# Reading a Nanobody Interface on an ASCH Domain, Substitution by Substitution

The target is an ASCH domain-containing protein from Eubacteriales, and the sequence used here may be one domain of a larger protein. ASCH domains are widely thought to bind RNA.

Target sequence: MKALSLHPYWAMKFLIGEKSVECRSWKTSYRGDILICASAKKEVGCISGMGLLIGKLVDIVPFEKKHLADSCMDELPENPSYAWIFDDFRVIYPIPIKGKLSLFEVDVPLQILPDDITDEEISDIFNPLIVV

The site combines two kinds of surface. One is greasy, built from the target's Met12, Leu15, Ile16, Val91, Ile122, Phe126 and Ile130. The other is polar and largely acidic, with Asp87, Asp88 and Asp119 prominent. Any binder here has to satisfy both.

The binder is a nanobody, a single antibody domain that reaches its target mainly through three loops: CDR1, CDR2 and CDR3. Residues are numbered sequentially along each chain, not by an antibody scheme.

Starting design: QVQLVESGGGSAQPGGSLRLSCAVSGSILNIISAGWFRQAPGKQRELVARINSNGDYANYADSVKGRFTISRDNGWNTVYLQSNSLKPEDSAVYYCNVRRVPETTFVQRNYWGQGTQVTVSS

Computed backbone of the complex, before any changes:
Amino acid sequence: MKALSLHPYWAMKFLIGEKSVECRSWKTSYRGDILICASAKKEVGCISGMGLLIGKLVDIVPFEKKHLADSCMDELPENPSYAWIFDDFRVIYPIPIKGKLSLFEVDVPLQILPDDITDEEISDIFNPLIVV
Amino acid sequence: QVQLVESGGGSAQPGGSLRLSCAVSGSILNIISAGWFRQAPGKQRELVARINSNGDYANYADSVKGRFTISRDNGWNTVYLQSNSLKPEDSAVYYCNVRRVPETTFVQRNYWGQGTQVTVSS
């Protein structure tokens, strides 16, 4: 599976459902599933060094004002900048991933959270991973 | 706990129409999006249409653009799929989906209905 590594702050914004657009200065012709990973940087209130969820990359377009809210950004980025538009998010059991630059391959079994998982089970999985 | 119940499936002739409804019960707070997926025998489940709360705009699969319309009521109690100009290729089980963040956790979740069969004659 293709994977993308983000600063833990931005990866957390995907995980909580606020972010669906990623800003990058580069583009790809690839469309499809991408594992969204938090990089190894330690950030209080975030998860670090983990693959967290799968998103479907559906389009890449020039970044515009209309993408600010979905990217969770306050200001337009420097040029060139592209909006990577994701949908169809599926949260996984977090798995340690050593991040790499750009789009990289991971060859590990990924387990999507079951549809009948309880909120208590989710809290037991994710809360211990939060950096304090 | 969100419960989703689809209705409005059934048989149609080519060129016909069906209106699918998804009754949403339980907690409707923090909805990110609602959508319709479909699965034909021997195929993977595929997105048909999605409407999200950010800007209240919709995305459609290329195979249904211009023929299908997703909508919802103001309270997210019902999600609709108006399916016009039906083709035999549209025959599938149609599933309602809601994505939300439960009040008791910070992690987004998918919720699914049981599905409703749509059959278009060849």

In the starting model, CDR3 does most of the work. The binder's Phe106 sits among the target's Met12, Ile16, Phe126 and Ile130, while Val107 lies against Leu15, Val91, Ile122 and Phe126. Arg109 forms a salt bridge with Asp119, and in CDR2 Arg50 forms one with Asp87. Every structure and every verdict on binding below is computed, and none has been measured in the laboratory.

Each variant is compared with the working design, meaning the best design so far.

## N54Q and F106V

The first variant combines N54Q in CDR2 with F106V in CDR3, and it underperforms the working design in silico by a wide margin. The starting sequence stays in place. Asn54 had no steady target contact, whereas Phe106 filled the greasy pocket. The model no longer settles on a placement for the binder, so the new contacts can't be read. Valine is much smaller than phenylalanine and may fill the pocket poorly, but the two substitutions aren't separated here.

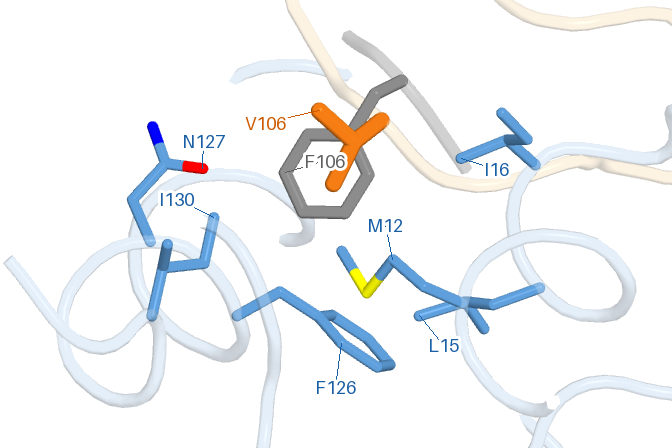
Close-up of F106V near the target's Met12, Leu15, Ile16, Phe126, Asn127 and Ile130, with the old side chain gray, the new one orange and the target blue. Only one of the repeated predictions is pictured each time, with dashes for its possible hydrogen bonds; some don't hold up in repeat predictions, and the text doesn't count them.

## Q108I

Here Q108I, in CDR3, is the only change, and it is predicted to diminish binding severely. The working design is unchanged. Gln108 used its side chain to hydrogen-bond to the backbone of the target's Phe14, while its own backbone paired with Leu15. Ile108 keeps the Leu15 pairing and the contact with Gly17 but loses the Phe14 bond. Perhaps isoleucine gives up a polar contact without reaching new greasy surface in return.

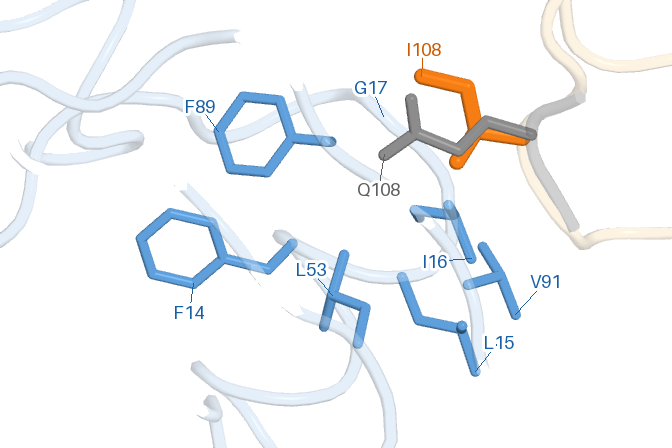
Close-up of Q108I near the target's Phe14, Leu15, Ile16, Gly17, Leu53, Phe89 and Val91.

## I32K, R99Q and Q108M

This variant joins I32K in CDR1 to R99Q and Q108M in CDR3, and it comes out about level with the working design, which is kept. Lys32 still rests on the target's Gly17, as Ile32 did. Gln99 replaces arginine's packing on Phe89 with a hydrogen bond to that residue's backbone. Met108 loses the bond to Phe14 but reaches Phe89. Elsewhere, Arg50 loses its salt bridge with Asp87. These gains and losses may roughly cancel.

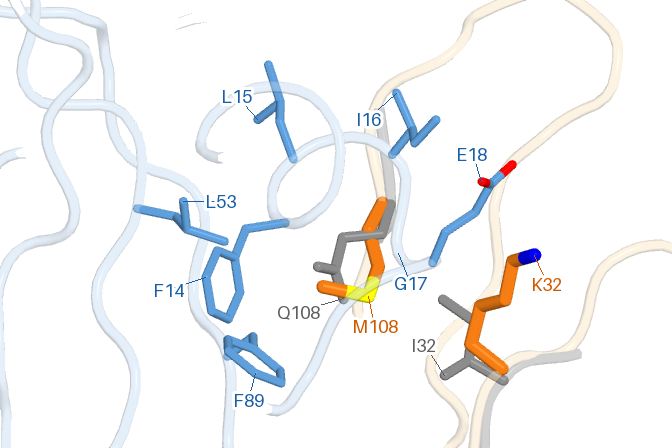
Close-up of Q108M and I32K near the target's Phe14, Leu15, Ile16, Gly17, Glu18, Leu53 and Phe89.

## R99V, T104K and Q108V

Three CDR3 substitutions, R99V, T104K and Q108V, arrive together and underperform badly in silico, so none is carried forward. Before the change, Arg99 packed on the target's Phe89, Thr104 hydrogen-bonded to Asp119, and Gln108 bonded to Phe14. Afterward the model gives no dependable placement, and the contacts can't say which substitution matters most.

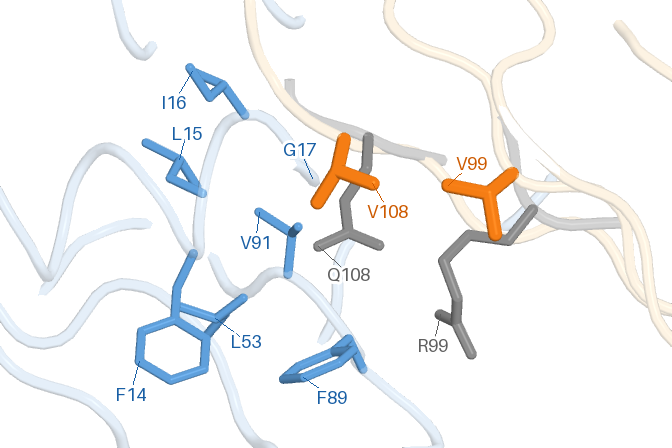
Close-up of Q108V and R99V near the target's Phe14, Leu15, Ile16, Gly17, Leu53, Phe89 and Val91.

## N52W

N52W, alone in CDR2, is predicted to diminish binding, though less drastically than the variant before it. Asparagine stays. Asn52 had no steady contact; Trp52 lies against the target's Asp87, and Arg50 loses its own packing there. A likely reason is that a large aromatic ring gains little from a charged aspartate.

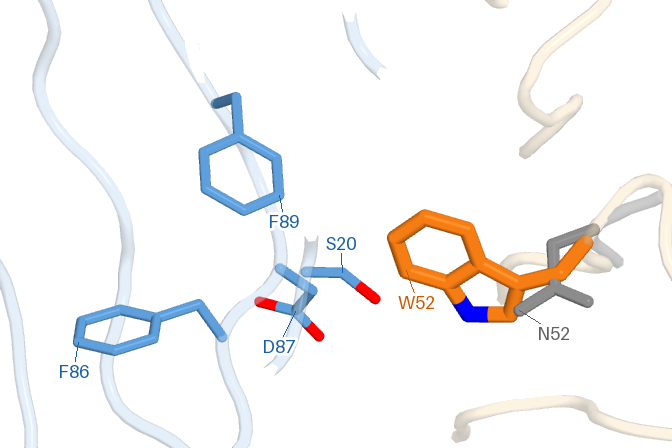
Close-up of N52W near the target's Ser20, Phe86, Asp87 and Phe89.

## R50N, T104R and R109Y

With R50N in CDR2 and T104R and R109Y in CDR3, the variant underperforms the working design, which again stands. Asn50 makes no steady contact, so the salt bridge to the target's Asp87 is gone. Tyr109 packs on Leu113, Ile117 and Ile122 but cannot replace arginine's salt bridge with Asp119. Arg104 shifts to Glu120 and Ser123. Losing two positive charges that faced aspartates plausibly hurts, although the shares can't be divided.

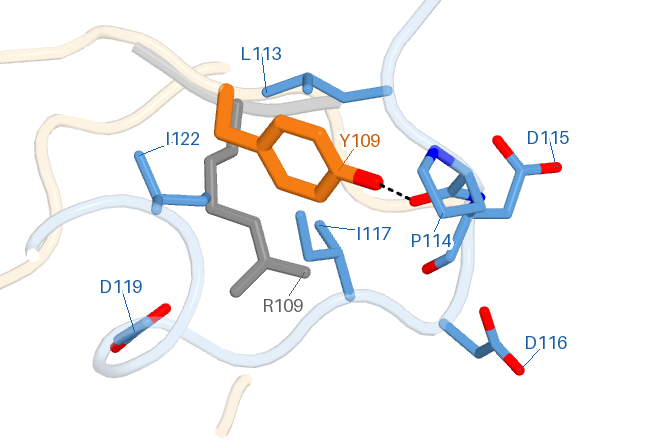
Close-up of R109Y near the target's Leu113, Pro114, Asp115, Asp116, Ile117, Asp119 and Ile122.

## Q108M

Q108M now stands alone, and it outperforms the working design in silico. Met108 is carried forward. The side-chain bond to the target's Phe14 is lost, but the backbone pairing with Leu15 holds, and methionine packs on Ile16, Gly17, Phe89 and Val91. The probable reason is that a long, nonpolar side chain suits this mostly greasy surface. Ile108, by contrast, gained no such contacts.

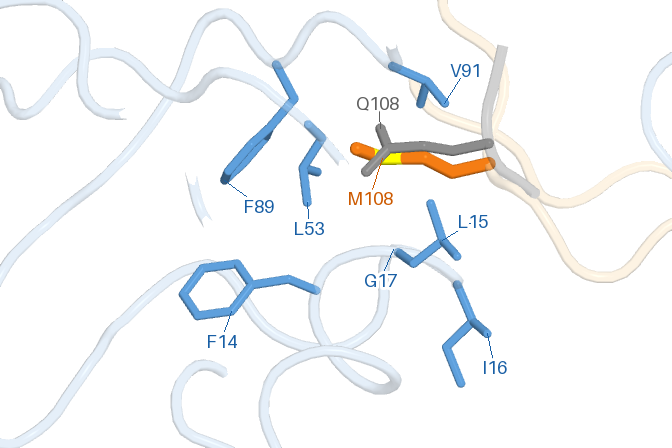
Close-up of Q108M near the target's Phe14, Leu15, Ile16, Gly17, Leu53, Phe89 and Val91.

## I32F, N59S and V101P

This variant puts I32F in CDR1, N59S in CDR2 and V101P in CDR3, and it does far worse than the working design in prediction. All three are dropped. Phe32 actually touches more of the target than isoleucine did, adding Ile16 and Glu18 to Gly17. Asn59 and Val101 made only slight contacts beforehand. The contacts don't explain so large a loss.

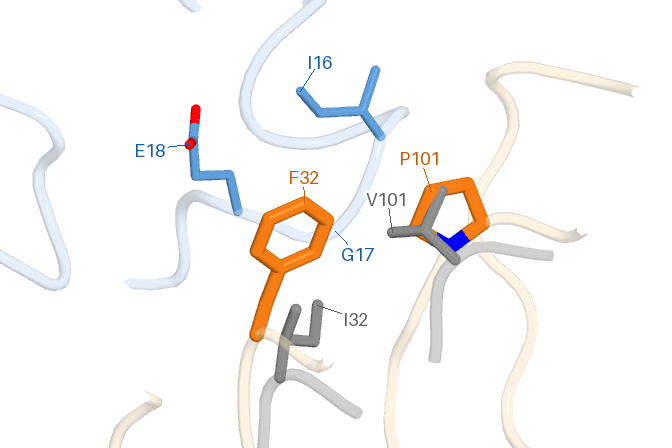
Close-up of I32F and V101P near the target's Ile16, Gly17 and Glu18.

## I32Y

I32Y, tested by itself in CDR1, leaves predicted binding essentially unchanged, and the working design keeps Ile32. Tyr32 packs on the target's Gly17 and adds Glu18. Meanwhile, the binder's Asn52 loses a hydrogen bond to Asp70, and Arg45 loses one to Lys56. The local gain may be offset by these losses.

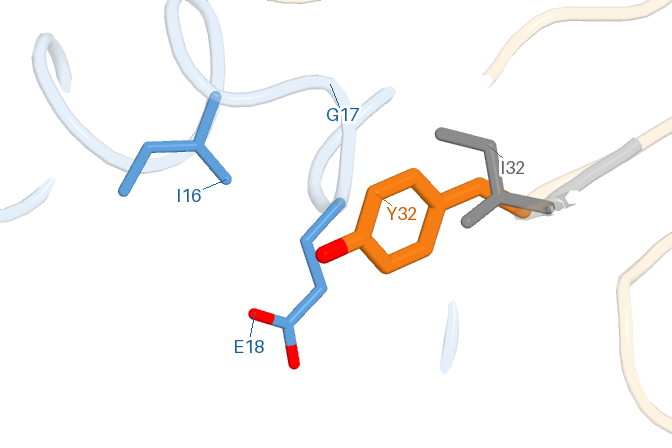
Close-up of I32Y near the target's Ile16, Gly17 and Glu18.

## M108P

Replacing the new methionine through M108P is predicted to diminish binding greatly, so Met108 remains. Pro108 touches only the target's Ile16. The backbone pairing with Leu15 disappears, as does the packing on Gly17, Phe89 and Val91. Proline's ring restricts the backbone and removes one of its hydrogen-bonding groups, which probably makes it a poor fit here.

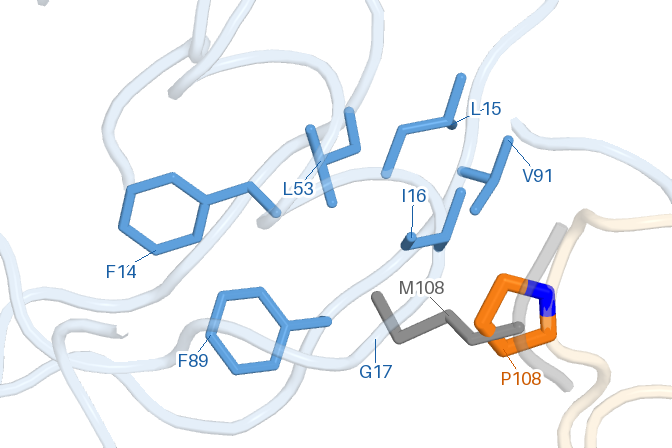
Close-up of M108P near the target's Phe14, Leu15, Ile16, Gly17, Leu53, Phe89 and Val91.

## F106H

F106H, a single CDR3 substitution, underperforms by a large margin in silico and is not kept. Phe106 packed on the target's Met12, Leu15, Phe126 and Ile130, while His106 only grazes Leu15 and Ile16. Histidine is smaller and more polar than phenylalanine, a likely handicap in a greasy pocket.

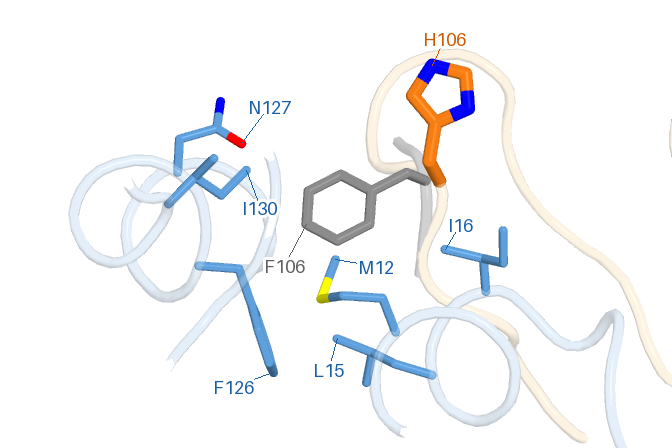
Close-up of F106H near the target's Met12, Leu15, Ile16, Phe126, Asn127 and Ile130.

## I32K and G55S

I32K in CDR1 and G55S in CDR2 together are predicted to boost binding, and both enter the working design. Lys32 keeps the contact with the target's Gly17. Gly55 touched nothing steadily, whereas Ser55 lightly meets Ala69 and Asp70. A small polar side chain may suit the edge near Asp70, but the pair's gain can't be assigned to either substitution.

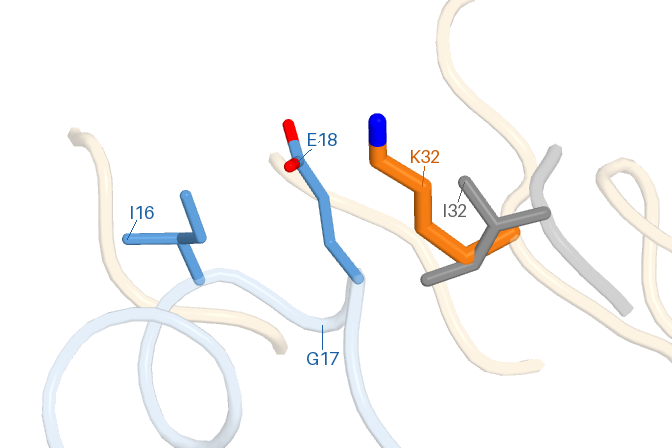
Close-up of I32K near the target's Ile16, Gly17 and Glu18.

## I28T, N52W and V101T

I28T in CDR1, N52W in CDR2 and V101T in CDR3 make a variant that falls far below the working design in silico, and none is adopted. Position 28 has no steady contact before or after. Thr101 gains a hydrogen bond to the backbone of the target's Ile16. Trp52 exchanges asparagine's hydrogen bond to Asp70 for packing on Ser20 and Asp70. That lost bond may contribute, but it hardly accounts for the whole drop.

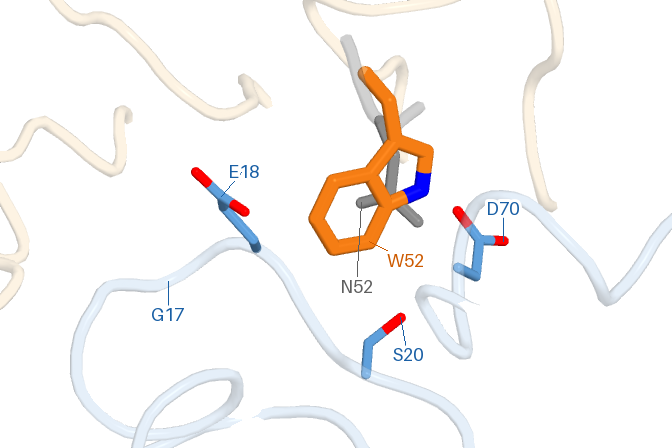
Close-up of N52W near the target's Gly17, Glu18, Ser20 and Asp70.

## N52W, R99I and E103D

N52W in CDR2 returns with two CDR3 partners, R99I and E103D, and this variant outperforms the working design. All three are carried forward. Trp52 now hydrogen-bonds to the target's Ser20 and packs on both Ser20 and Phe89. Ile99 only brushes Phe89, and position 103 makes no steady contact. Trp52 may do better beside aromatic Phe89 than against an aspartate, but its partners could also matter.

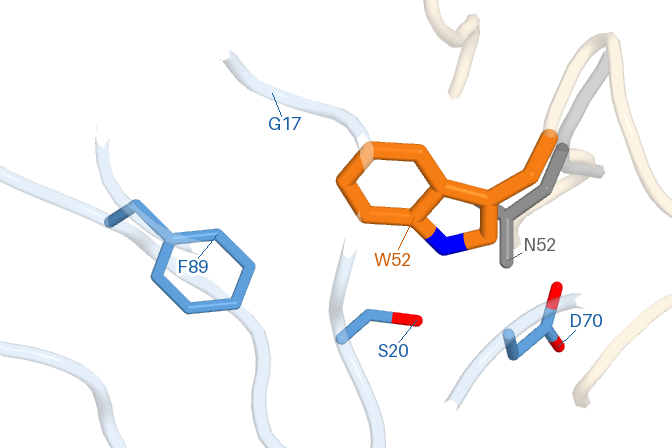
Close-up of N52W near the target's Gly17, Ser20, Asp70 and Phe89.

## T104Y and F106V

The CDR3 pair T104Y and F106V is predicted to diminish binding, and the working design holds. Tyr104 packs on the target's Asp119 and keeps its backbone hydrogen bond to Ser123, but threonine's hydrogen bond to Asp119 is lost. Val106 only lightly touches Leu15, Ile16 and Ile130. Valine's small size again looks like a plausible weakness, though Tyr104 may share the blame.

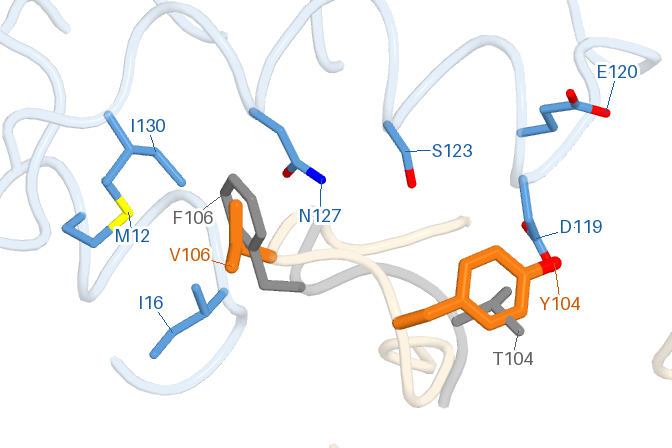
Close-up of F106V and T104Y near the target's Met12, Ile16, Asp119, Glu120, Ser123, Asn127 and Ile130.

## I99V and F106Y

I99V and F106Y, both in CDR3, give a variant that is predicted to bind far less well, so neither is retained. Tyr106 keeps all of phenylalanine's packing and adds a hydrogen bond to the target's Asn127. Val99 loses the light touch on Phe89, and Trp52 loses its contacts with Ser20 and Phe89. Tyrosine's added polar group may be unwelcome in the greasy pocket, but the local contacts alone would not have foretold this result.

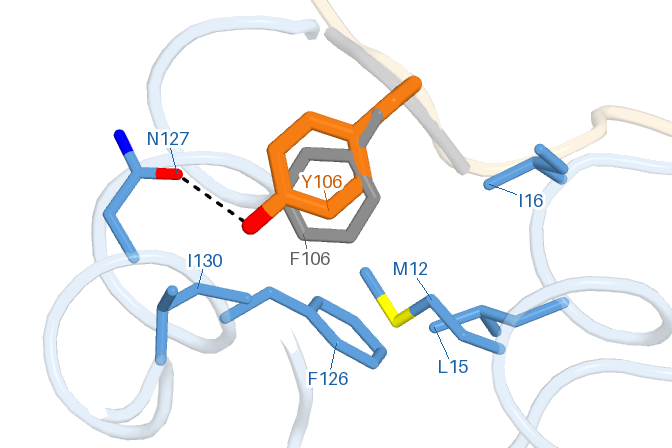
Close-up of F106Y near the target's Met12, Leu15, Ile16, Phe126, Asn127 and Ile130.

## I28T and V101T

I28T in CDR1 and V101T in CDR3, now without a third partner, score no real change in predicted binding, and the working design is kept as it is. Thr28 is as idle as Ile28. Thr101 hydrogen-bonds to the backbone of the target's Ile16 and packs on it, where valine barely touched it. Evidently one added contact need not improve the prediction.

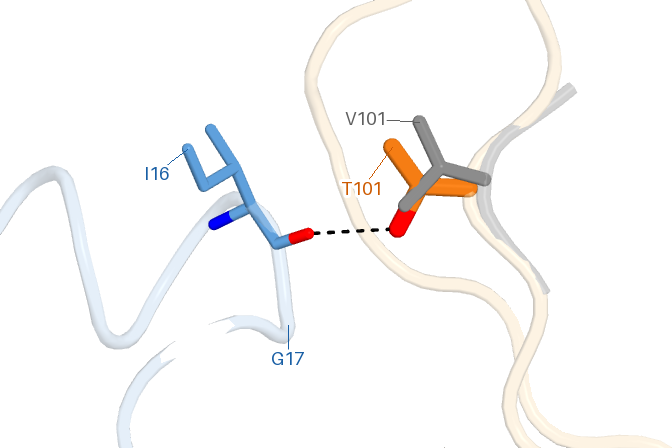
Close-up of V101T near the target's Ile16 and Gly17.

## K32I, W52S and M108Q

K32I in CDR1, W52S in CDR2 and M108Q in CDR3 together underperform the working design by a wide margin in silico, and all three are rejected. Ile32 still packs on the target's Gly17. Ser52 makes no steady contact, losing tryptophan's hold on Ser20 and Phe89. Gln108 regains the bond to Phe14 but gives up Phe89 and Val91, and Arg50 loses Asp87. Less nonpolar contact may be part of the reason, with the shares unresolved.

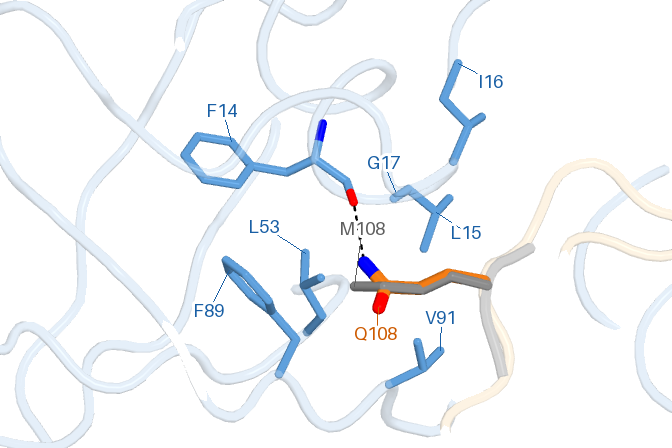
Close-up of M108Q near the target's Phe14, Leu15, Ile16, Gly17, Leu53, Phe89 and Val91.

## The design that emerges

The best design overall carries I32K, N52W, G55S, R99I, E103D and Q108M, and it is predicted to bind far better than the starting sequence.

Final design: QVQLVESGGGSAQPGGSLRLSCAVSGSILNIKSAGWFRQAPGKQRELVARIWSNSDYANYADSVKGRFTISRDNGWNTVYLQSNSLKPEDSAVYYCNVIRVPDTTFVMRNYWGQGTQVTVSS

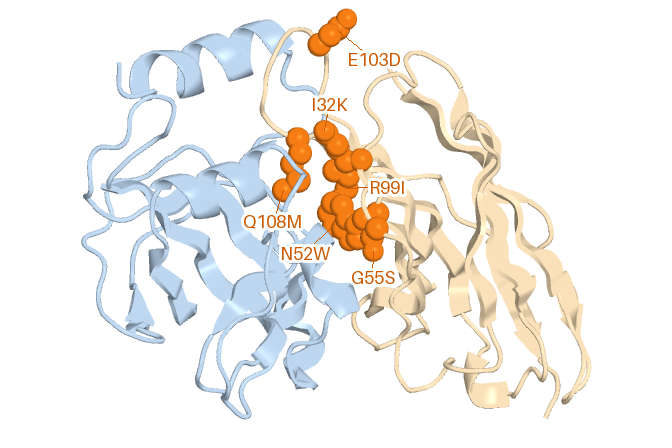
The whole final complex, with the target pale blue, the binder pale orange and the side chains that differ from the start shown as orange spheres.

## What this target wants from a binder

The predictions favor a large, fully nonpolar aromatic at position 106, set among the target's Met12, Ile16, Phe126 and Ile130. Histidine fails there on its own; valine and tyrosine fail only in company, so the case against them is weaker.

Position 108 favors methionine, which pairs with Leu15 through its backbone and reaches Phe89 and Val91 with its side chain. Isoleucine and proline are both best avoided there, each having done far worse alone.

Around the greasy center, the predictions favor keeping positive charge opposite the target's acids: Arg50 toward Asp87 and Arg109 toward Asp119. Both were replaced only in a combined variant, so this advice is provisional. Thr104, which hydrogen-bonds to Asp119, also appears worth keeping, although its replacements were never tested alone.

Position 52 depends on its surroundings. Tryptophan looks useful when it meets Ser20 and Phe89, but it did worse alone in the starting design. Position 32 is more forgiving: tyrosine changed little, and lysine belongs to the final design. Ser55 suits the edge near Asp70, though its gain came jointly with Lys32.

The broader lesson is to match greasy with greasy and positive with acidic, and not to judge a substitution by its new contacts alone.